The binder covers a patch of strands and a neighbouring helix on its target, a CYTH domain-containing protein, where charged side chains lie among hydrophobic ones. It is a 64-residue minibinder that meets this surface with its fourth strand and its helix. All structures and binding outcomes here are computed predictions, not measurements.

Target sequence: MAVEIERKFLLGGEPDWSAVRPGSIRRIEFEQVYLRVTEAGEKRIRRRVCDGRVSYEYARLTTARDGVREVEEVEIDGARYDRLMDDRDDSRHVIRKTRTTFPWDDRLYEVDHITDPGSRACWLLEVQVTRPDDAVAIPRFLPVVREVTSEPAYRNAQIALG

Starting binder: MEFETENFRVKAKPFIKGGKRYHYVSIYSKKDDELAGSMKVAGDQEISEVIKEKIKELIEDVFK

Predicted starting complex, target first:
Amino acid sequence: MAVEIERKFLLGGEPDWSAVRPGSIRRIEFEQVYLRVTEAGEKRIRRRVCDGRVSYEYARLTTARDGVREVEEVEIDGARYDRLMDDRDDSRHVIRKTRTTFPWDDRLYEVDHITDPGSRACWLLEVQVTRPDDAVAIPRFLPVVREVTSEPAYRNAQIALG
Amino acid sequence: MEFETENFRVKAKPFIKGGKRYHYVSIYSKKDDELAGSMKVAGDQEISEVIKEKIKELIEDVFK
């Protein structure tokens, strides 16, 4: 089990990627599916495609407070991913998103473009931090609207509600 | 490492990828000794008993 601490920012739209060195950009496609739970917390499976390579993962997550999660994550094979799909939480839509990662000033930044569900489509910047109150340097080219770390509506599991 | 749960026989073998320690976990059904599936579990800097209990919990989540 690991603790993840992140700060999250809503963006007004697609960043101008010409500001970033082209060879430093990496894109990852995600299909993210929430599973039914009988206790507090979240369970999800995820298919990721990066550089034409497909992998699958399972995660169990508990939010300790805004931006702070306890996460247990494991890579699984595709047959297991397909079987766990039978446990899908029907109240939540599949999340489809593209994650663009890029280095800036010796830190790696992640921008997620959530396209599905379409009613909740948005662009989010996620920055991993060591402490919840760390100062966060945001590259000027990113069209930040506001910080949404403490807004539950921007958690992926809530976005999946549509 | 090798251990059993109620329904499975488990083999976990450490490996290094990108400087991080993982365990490749093979899960066999006790009923027919067939491979039920596999997992890759991160375990860098954890003691063996902690990793074993983590694997048992993941098996209950993923294979139940």
């Amino acid at each position: 089990m690991a603790v993840e601490i992140e700060r999250k920012f809503l963006l007004g739209g697609e960043p101008d990627w010409s500001a970033v060195r082209p060879g430093s950009i990496r894109r990852i496609e995600f299909e993210q599916v929430y599973l039914r739970v009988t206790e507090a917390g979240e369970k999800r499976i995820r298919r990721r495609v990066c550089d034409g390579r497909v992998s699958y993962e399972y995660a169990r997550l508990t939010t300790a407070r805004d931006g702070v999660r306890e996460v247990e994550e494991v890579e699984i094979d595709g047959a297991r991913y397909d079987r766990l799909m039978d446990d899908r939480d029907d109240s939540r839509h599949v999340i489809r998103k593209t994650r663009t990662t890029f280095p800036w000033d010796d830190r790696l930044y992640e921008v997620d473009h959530i396209t599905d569900p379409g009613s909740r489509a948005c662009w989010l910047l996620e920055v991993q931090v060591t402490r919840p109150d760390d100062a966060v340097a945001i590259p000027r080219f990113l069209p930040v609207v506001r910080e949404v770390t403490s807004e539950p509506a921007y958690r992926n599991a809530q976005i999946a509600l549509g | 490492m090798e251990f059993e749960t109620e329904n499975f026989r488990v083999k976990a073998k450490p490996f290094i990828k990108g400087g991080k320690r993982y365990h490749y976990v093979s899960i066999y059904s006790k009923k027919d000794d067939e491979l039920a599936g596999s997992m890759k579990v991160a375990g860098d800097q954890e003691i063996s008993e902690v990793i074993k209990e983590k694997i048992k919990e993941l098996i209950e989540d993923v294979f139940k």

Each trial mutates the current lead, the best design so far, and is compared with it.

Problem: How does S38R+K40Q, in the binder's fourth strand, compare with the starting design?

Solution: It is a far better predicted binder and becomes the current lead. The pose shifts. Binder Ser38 had a backbone hydrogen bond to target Asp77, whereas Arg38 takes over Lys40's backbone pairing with target Glu75 and adds a salt bridge to it. Binder Gln40 and Ala42 now pair with the backbone of target Met1, against which Met39 and Val41 rest. This extended strand pairing plausibly outweighs the contacts lost, including binder Ala36's bond to target Arg80, though neither mutation can be credited alone.

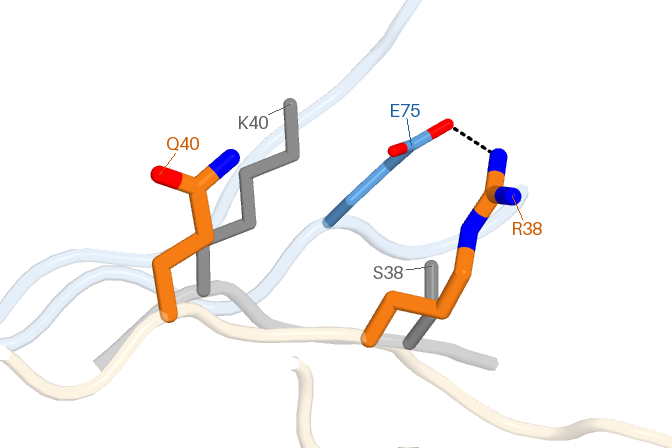
S38R+K40Q near target Glu75, with the old binder laid onto the new pose, old side chains gray, new ones orange and target residues blue. The close-ups each come from a single predicted structure, whose polar contacts are dashed; the text counts only contacts that most of the models share.

Problem: What does I51E+K54R do in the binder's helix?

Solution: It comes out ahead in the prediction and is carried forward as the current lead. Both positions touch target Met1 before and after, but Arg54 adds salt bridges to target Glu70 and Glu72. Binder Phe63 also gains contact with target Ile76. Arginine's broad, positive tip probably suits the paired acids, although Glu51 may contribute too.

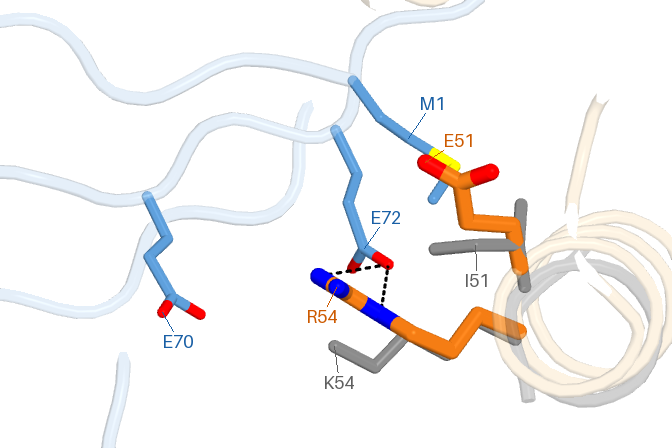
I51E+K54R with target Met1, Glu70 and Glu72.

Problem: How does Q45R+D61E, altering a binder loop and the helix, fare?

Solution: The prediction is about level, so the current lead stays. Binder position 45 makes no lasting target contact either way. Glu61 keeps Asp61's salt bridges to target Lys43 and Arg60 and its hydrogen bond to target Tyr58. The longer acid adds some packing but seems to do the same job.

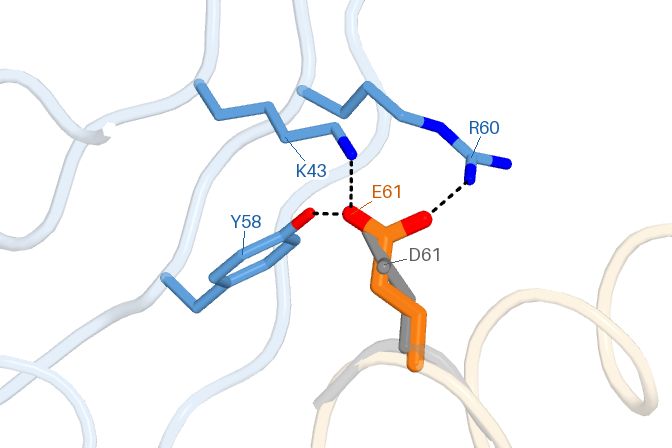
D61E with target Lys43, Tyr58 and Arg60.

Problem: What happens with V41P+D61E, in the fourth strand and the helix?

Solution: This is a poorer predicted binder. Pro41 loses Val41's contact with target Met1, and binder Gln40, Ala42 and Glu51 let go of that residue too, while Glu61 keeps its salt bridges. Proline lacks a backbone amide hydrogen and fits strands badly, so disrupted pairing is the likely cause, especially as D61E was tolerated in the previous trial.

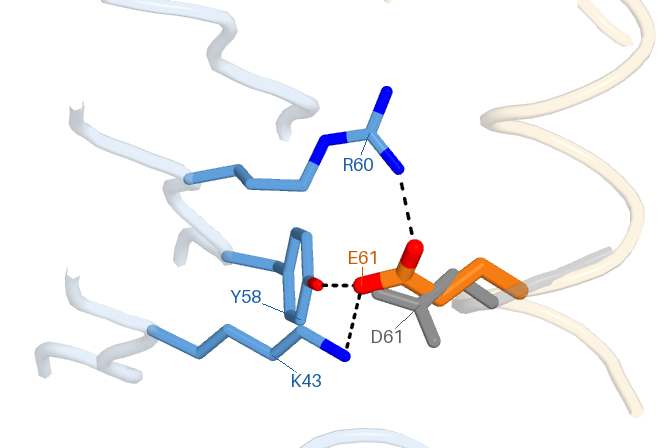
D61E, from V41P+D61E, beside target Lys43, Tyr58 and Arg60.

Problem: Where does H23N+D61E, in the third strand and the helix, place?

Solution: It roughly ties with the current lead in the prediction. Neither His23 nor Asn23 of the binder steadily touches the target, and Glu61 preserves the aspartate's polar links to target Lys43, Tyr58 and Arg60.

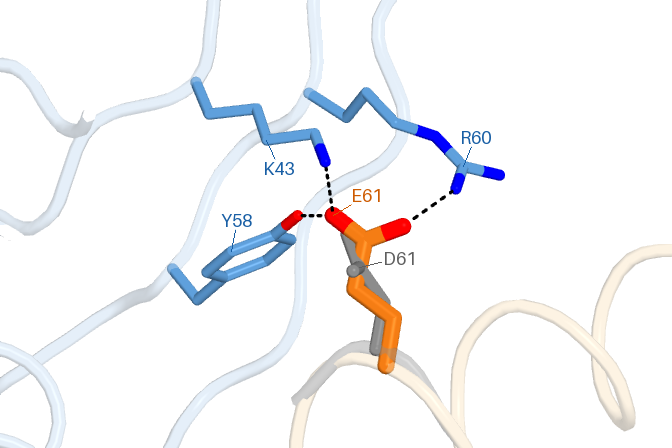
D61E, from H23N+D61E, beside target Lys43, Tyr58 and Arg60.

Problem: What follows from G37A+E57R, in the fourth strand and the helix?

Solution: The variant falls behind in the prediction. Binder Glu57 formed a salt bridge with target Arg60, and Arg57 puts a positive charge there instead. Ala37, like the glycine, only grazes the target around Val74 and Glu75. Repulsion is the likelier explanation, though the added methyl group is not tested separately.

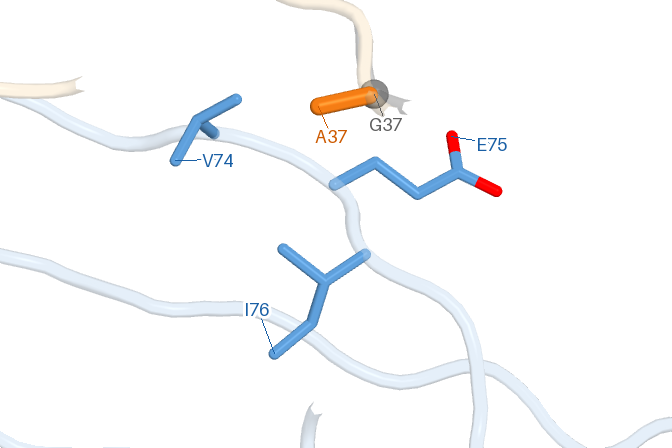
G37A with target Val74, Glu75 and Ile76.

Problem: How does the binder respond to I47L+D61E, in a loop and the helix?

Solution: Predicted binding is essentially unchanged. Binder position 47 has no stable target contact with either side chain, and Glu61 again holds target Lys43, Tyr58 and Arg60. Binder Arg54 loses its bridge to target Glu70 and Phe63 gains target Val74, among other shifts with no evident net effect.

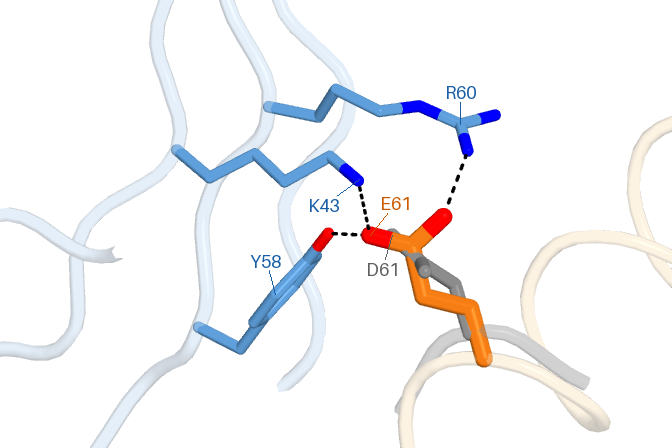
D61E, from I47L+D61E, beside target Lys43, Tyr58 and Arg60.

Problem: What comes of E34K+D61E, which reverses a loop charge alongside the helix mutation?

Solution: It comes out neither ahead nor behind in the prediction. Binder residue 34 has no steady partner on the target with either charge, and Glu61 retains Asp61's partners. The current lead keeps its aspartate.

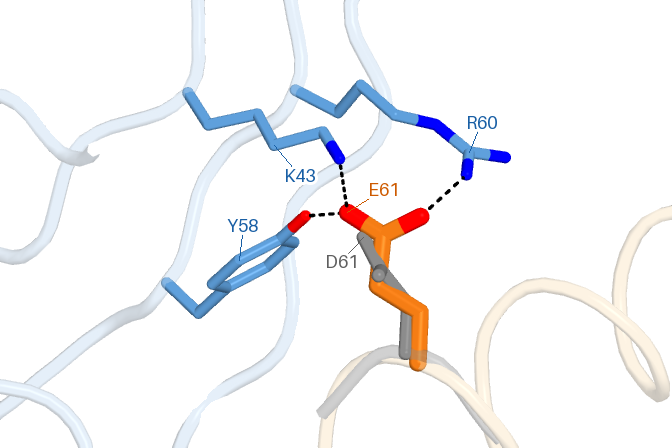
D61E, from E34K+D61E, beside target Lys43, Tyr58 and Arg60.

Problem: How does H23N+I47L, joining the third-strand and loop mutations, compare?

Solution: It is a comparable predicted binder and is not adopted. Neither binder position engages the target consistently before or after, which probably explains the tolerance.

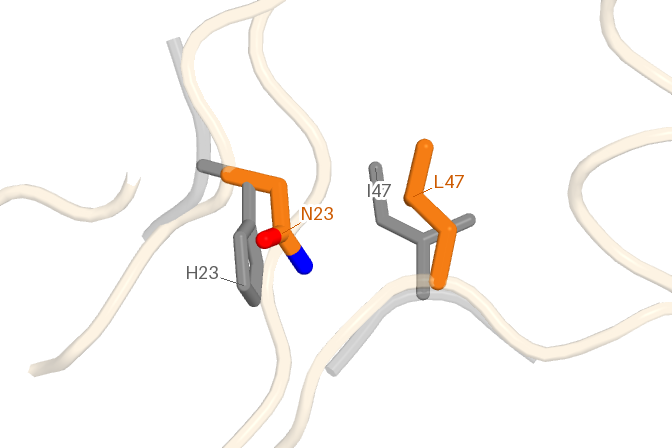
H23N+I47L, with no target residue near enough to draw.

Problem: What is the effect of L58M+F63M, placing methionines in the helix?

Solution: The design lands far behind in the prediction. Binder Leu58 nestled against target Tyr58, Arg60, Glu72 and Val74, and Met58 loses Arg60 from that set. Binder Met63 still reaches target Arg80 but gives up Phe63's contact with Ile76. Farther away, binder Gln40 and Glu51 release target Met1. Flexible methionines may fill these sites less snugly, but their separate costs are unknown.

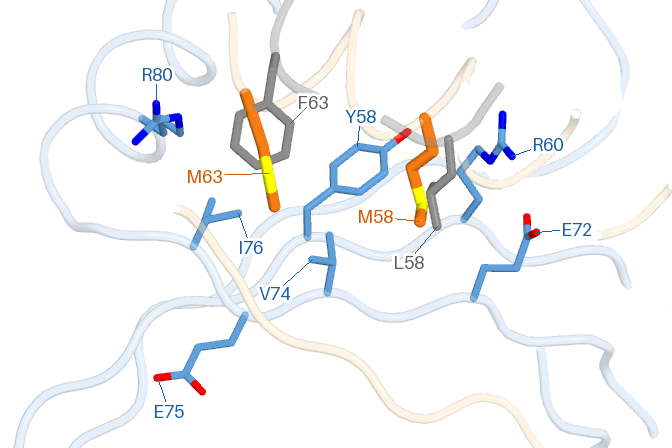
L58M+F63M with target residues including Tyr58, Arg60, Val74, Ile76 and Arg80.

Problem: How does R38E+L58E, with glutamates in the fourth strand and the helix, turn out?

Solution: It is a far poorer predicted binder, with no reliable placement on the target, so its contacts cannot be read. In the current lead, Arg38 pairs with the backbone of target Glu75, and Leu58 lies against target Val74 and Glu72. Both new acids would sit near target acids, and Glu58 would also bring charge into a hydrophobic contact. Either effect could matter.

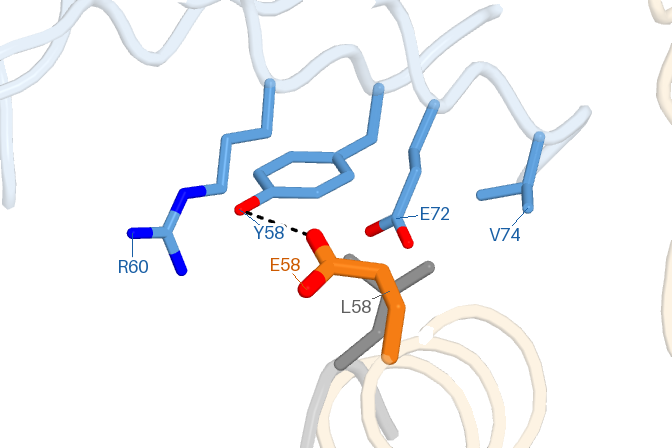
L58E with target Tyr58, Arg60, Glu72 and Val74.

Problem: What about R38Y+E51N, making a strand residue and a helix residue neutral?

Solution: The prediction puts it far behind, and its pose is uncertain. Binder Arg38 paired with target Glu75, and Glu51 leaned on target Met1. Tyrosine could in principle keep a backbone bond, so the old contacts do not readily explain the drop. Losing positive charge beside an acidic strand is one possibility.

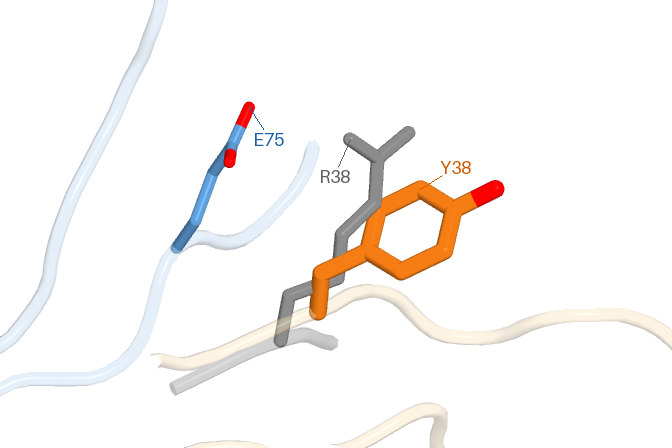
R38Y near target Glu75, with the variant laid onto the earlier design's pose.

Problem: Where does M39L+E51D, in the fourth strand and the helix, leave the design?

Solution: It comes out behind in the prediction. Binder Leu39 keeps Met39's contacts with target Met1 and Val74, but the shorter Asp51 scarcely reaches Met1, and binder Ala42 loses its backbone bond there. A looser hold on the target's N-terminus may be responsible, through either mutation.

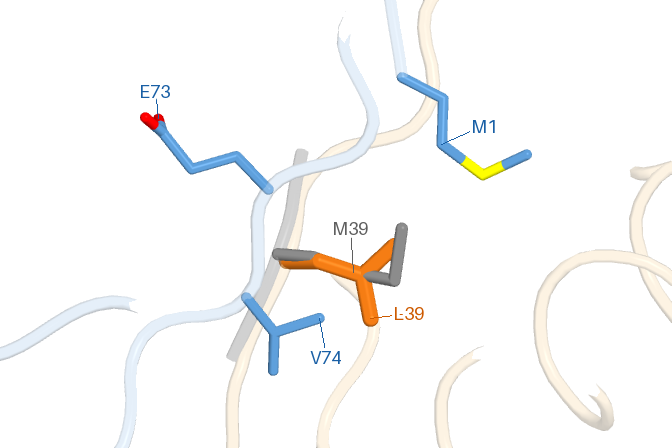
M39L with target Met1, Glu73 and Val74.

Problem: How does E57D+L58H, at adjacent helix positions, perform?

Solution: A much poorer predicted binder results, without a trustworthy pose. Judging from the old contacts, binder Asp57 may be too short for Glu57's salt bridge to target Arg60, while polar His58 may fit poorly where leucine met target Tyr58 and Val74.

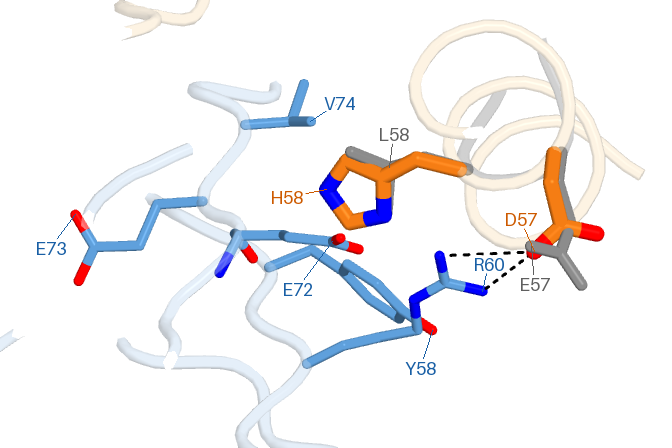
E57D+L58H with target Tyr58, Arg60, Glu72, Glu73 and Val74.

Problem: What does R54E+L58I, a helical turn apart, produce?

Solution: It produces a poorer predicted binder. Binder Glu54 still touches target Met1, but Arg54's salt bridges give way to a negative charge near target Glu72. Of Leu58's target partners, Ile58 keeps only Glu72. Both repulsion and isoleucine's branching close to the backbone could contribute.

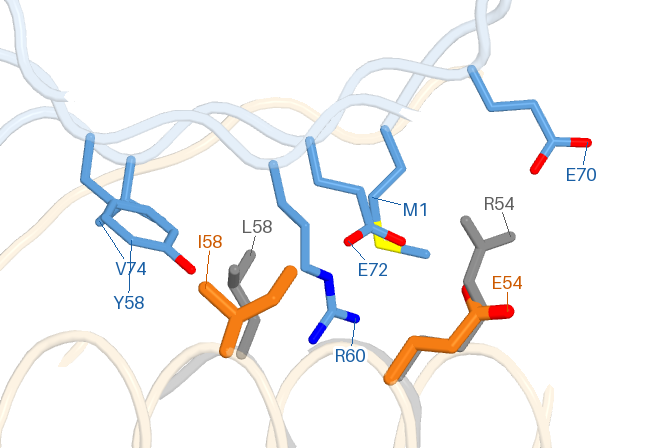
R54E+L58I with target Met1, Tyr58, Arg60, Glu70, Glu72 and Val74.

Problem: How does A42P+L58Y, in the fourth strand and the helix, measure up?

Solution: It trails the current lead by a wide margin in the prediction. Binder Pro42 loses Ala42's backbone bond to target Met1, and Gln40's goes too. The binder's new tyrosine keeps leucine's packing partners and adds hydrogen bonds to the backbones of target Tyr58 and Glu72. This suggests that proline disrupts the strand pairing, although tyrosine's bulk may also cost something.

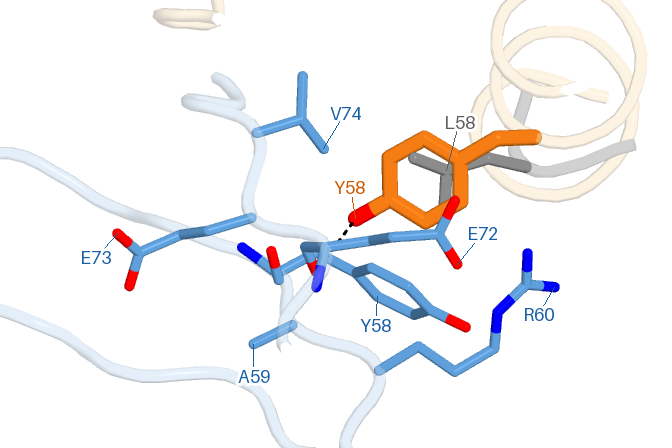
Binder L58Y with target residues including Tyr58, Arg60, Glu72 and Val74.

The best design overall is the one from the second trial, carrying S38R+K40Q+I51E+K54R. It is a far better predicted binder than the start, with a confidently modelled interface.

Final binder: MEFETENFRVKAKPFIKGGKRYHYVSIYSKKDDELAGRMQVAGDQEISEVEKERIKELIEDVFK

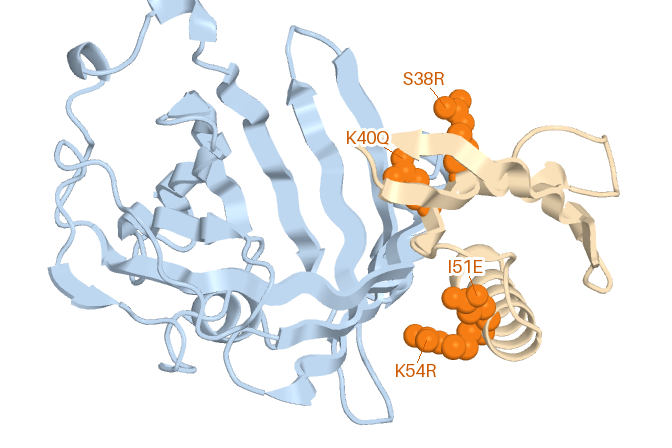
The whole final complex, with the target pale blue, the binder pale orange and side chains that differ from the start as orange spheres.

Against this target, the predictions favor a binder strand that pairs backbone to backbone with target Glu75 through Arg38, and with target Met1 through Gln40 and Ala42. The binder's hydrophobic Met39 and Val41, together with Glu51, surround that N-terminal methionine.

Along the binder's helix, they favor complementary charges: Arg54 facing target Glu70 and Glu72, Glu57 facing target Arg60, and either acid at position 61 facing target Lys43 and Arg60. Just beyond it, binder Lys64 meets target Asp87. Hydrophobic packing comes from binder Leu58 on target Tyr58 and Val74, Val62 on target Tyr58, and Phe63 on target Ile76 and Arg80. Every design replacing Leu58 falls behind, although each carries a second mutation.

The mutations tried at binder positions 23, 34, 45 and 47 appear to matter little. The predictions argue against proline in the pairing strand, like charges facing each other across the interface, and side chains that depart from leucine's shape and nonpolar character at binder position 58.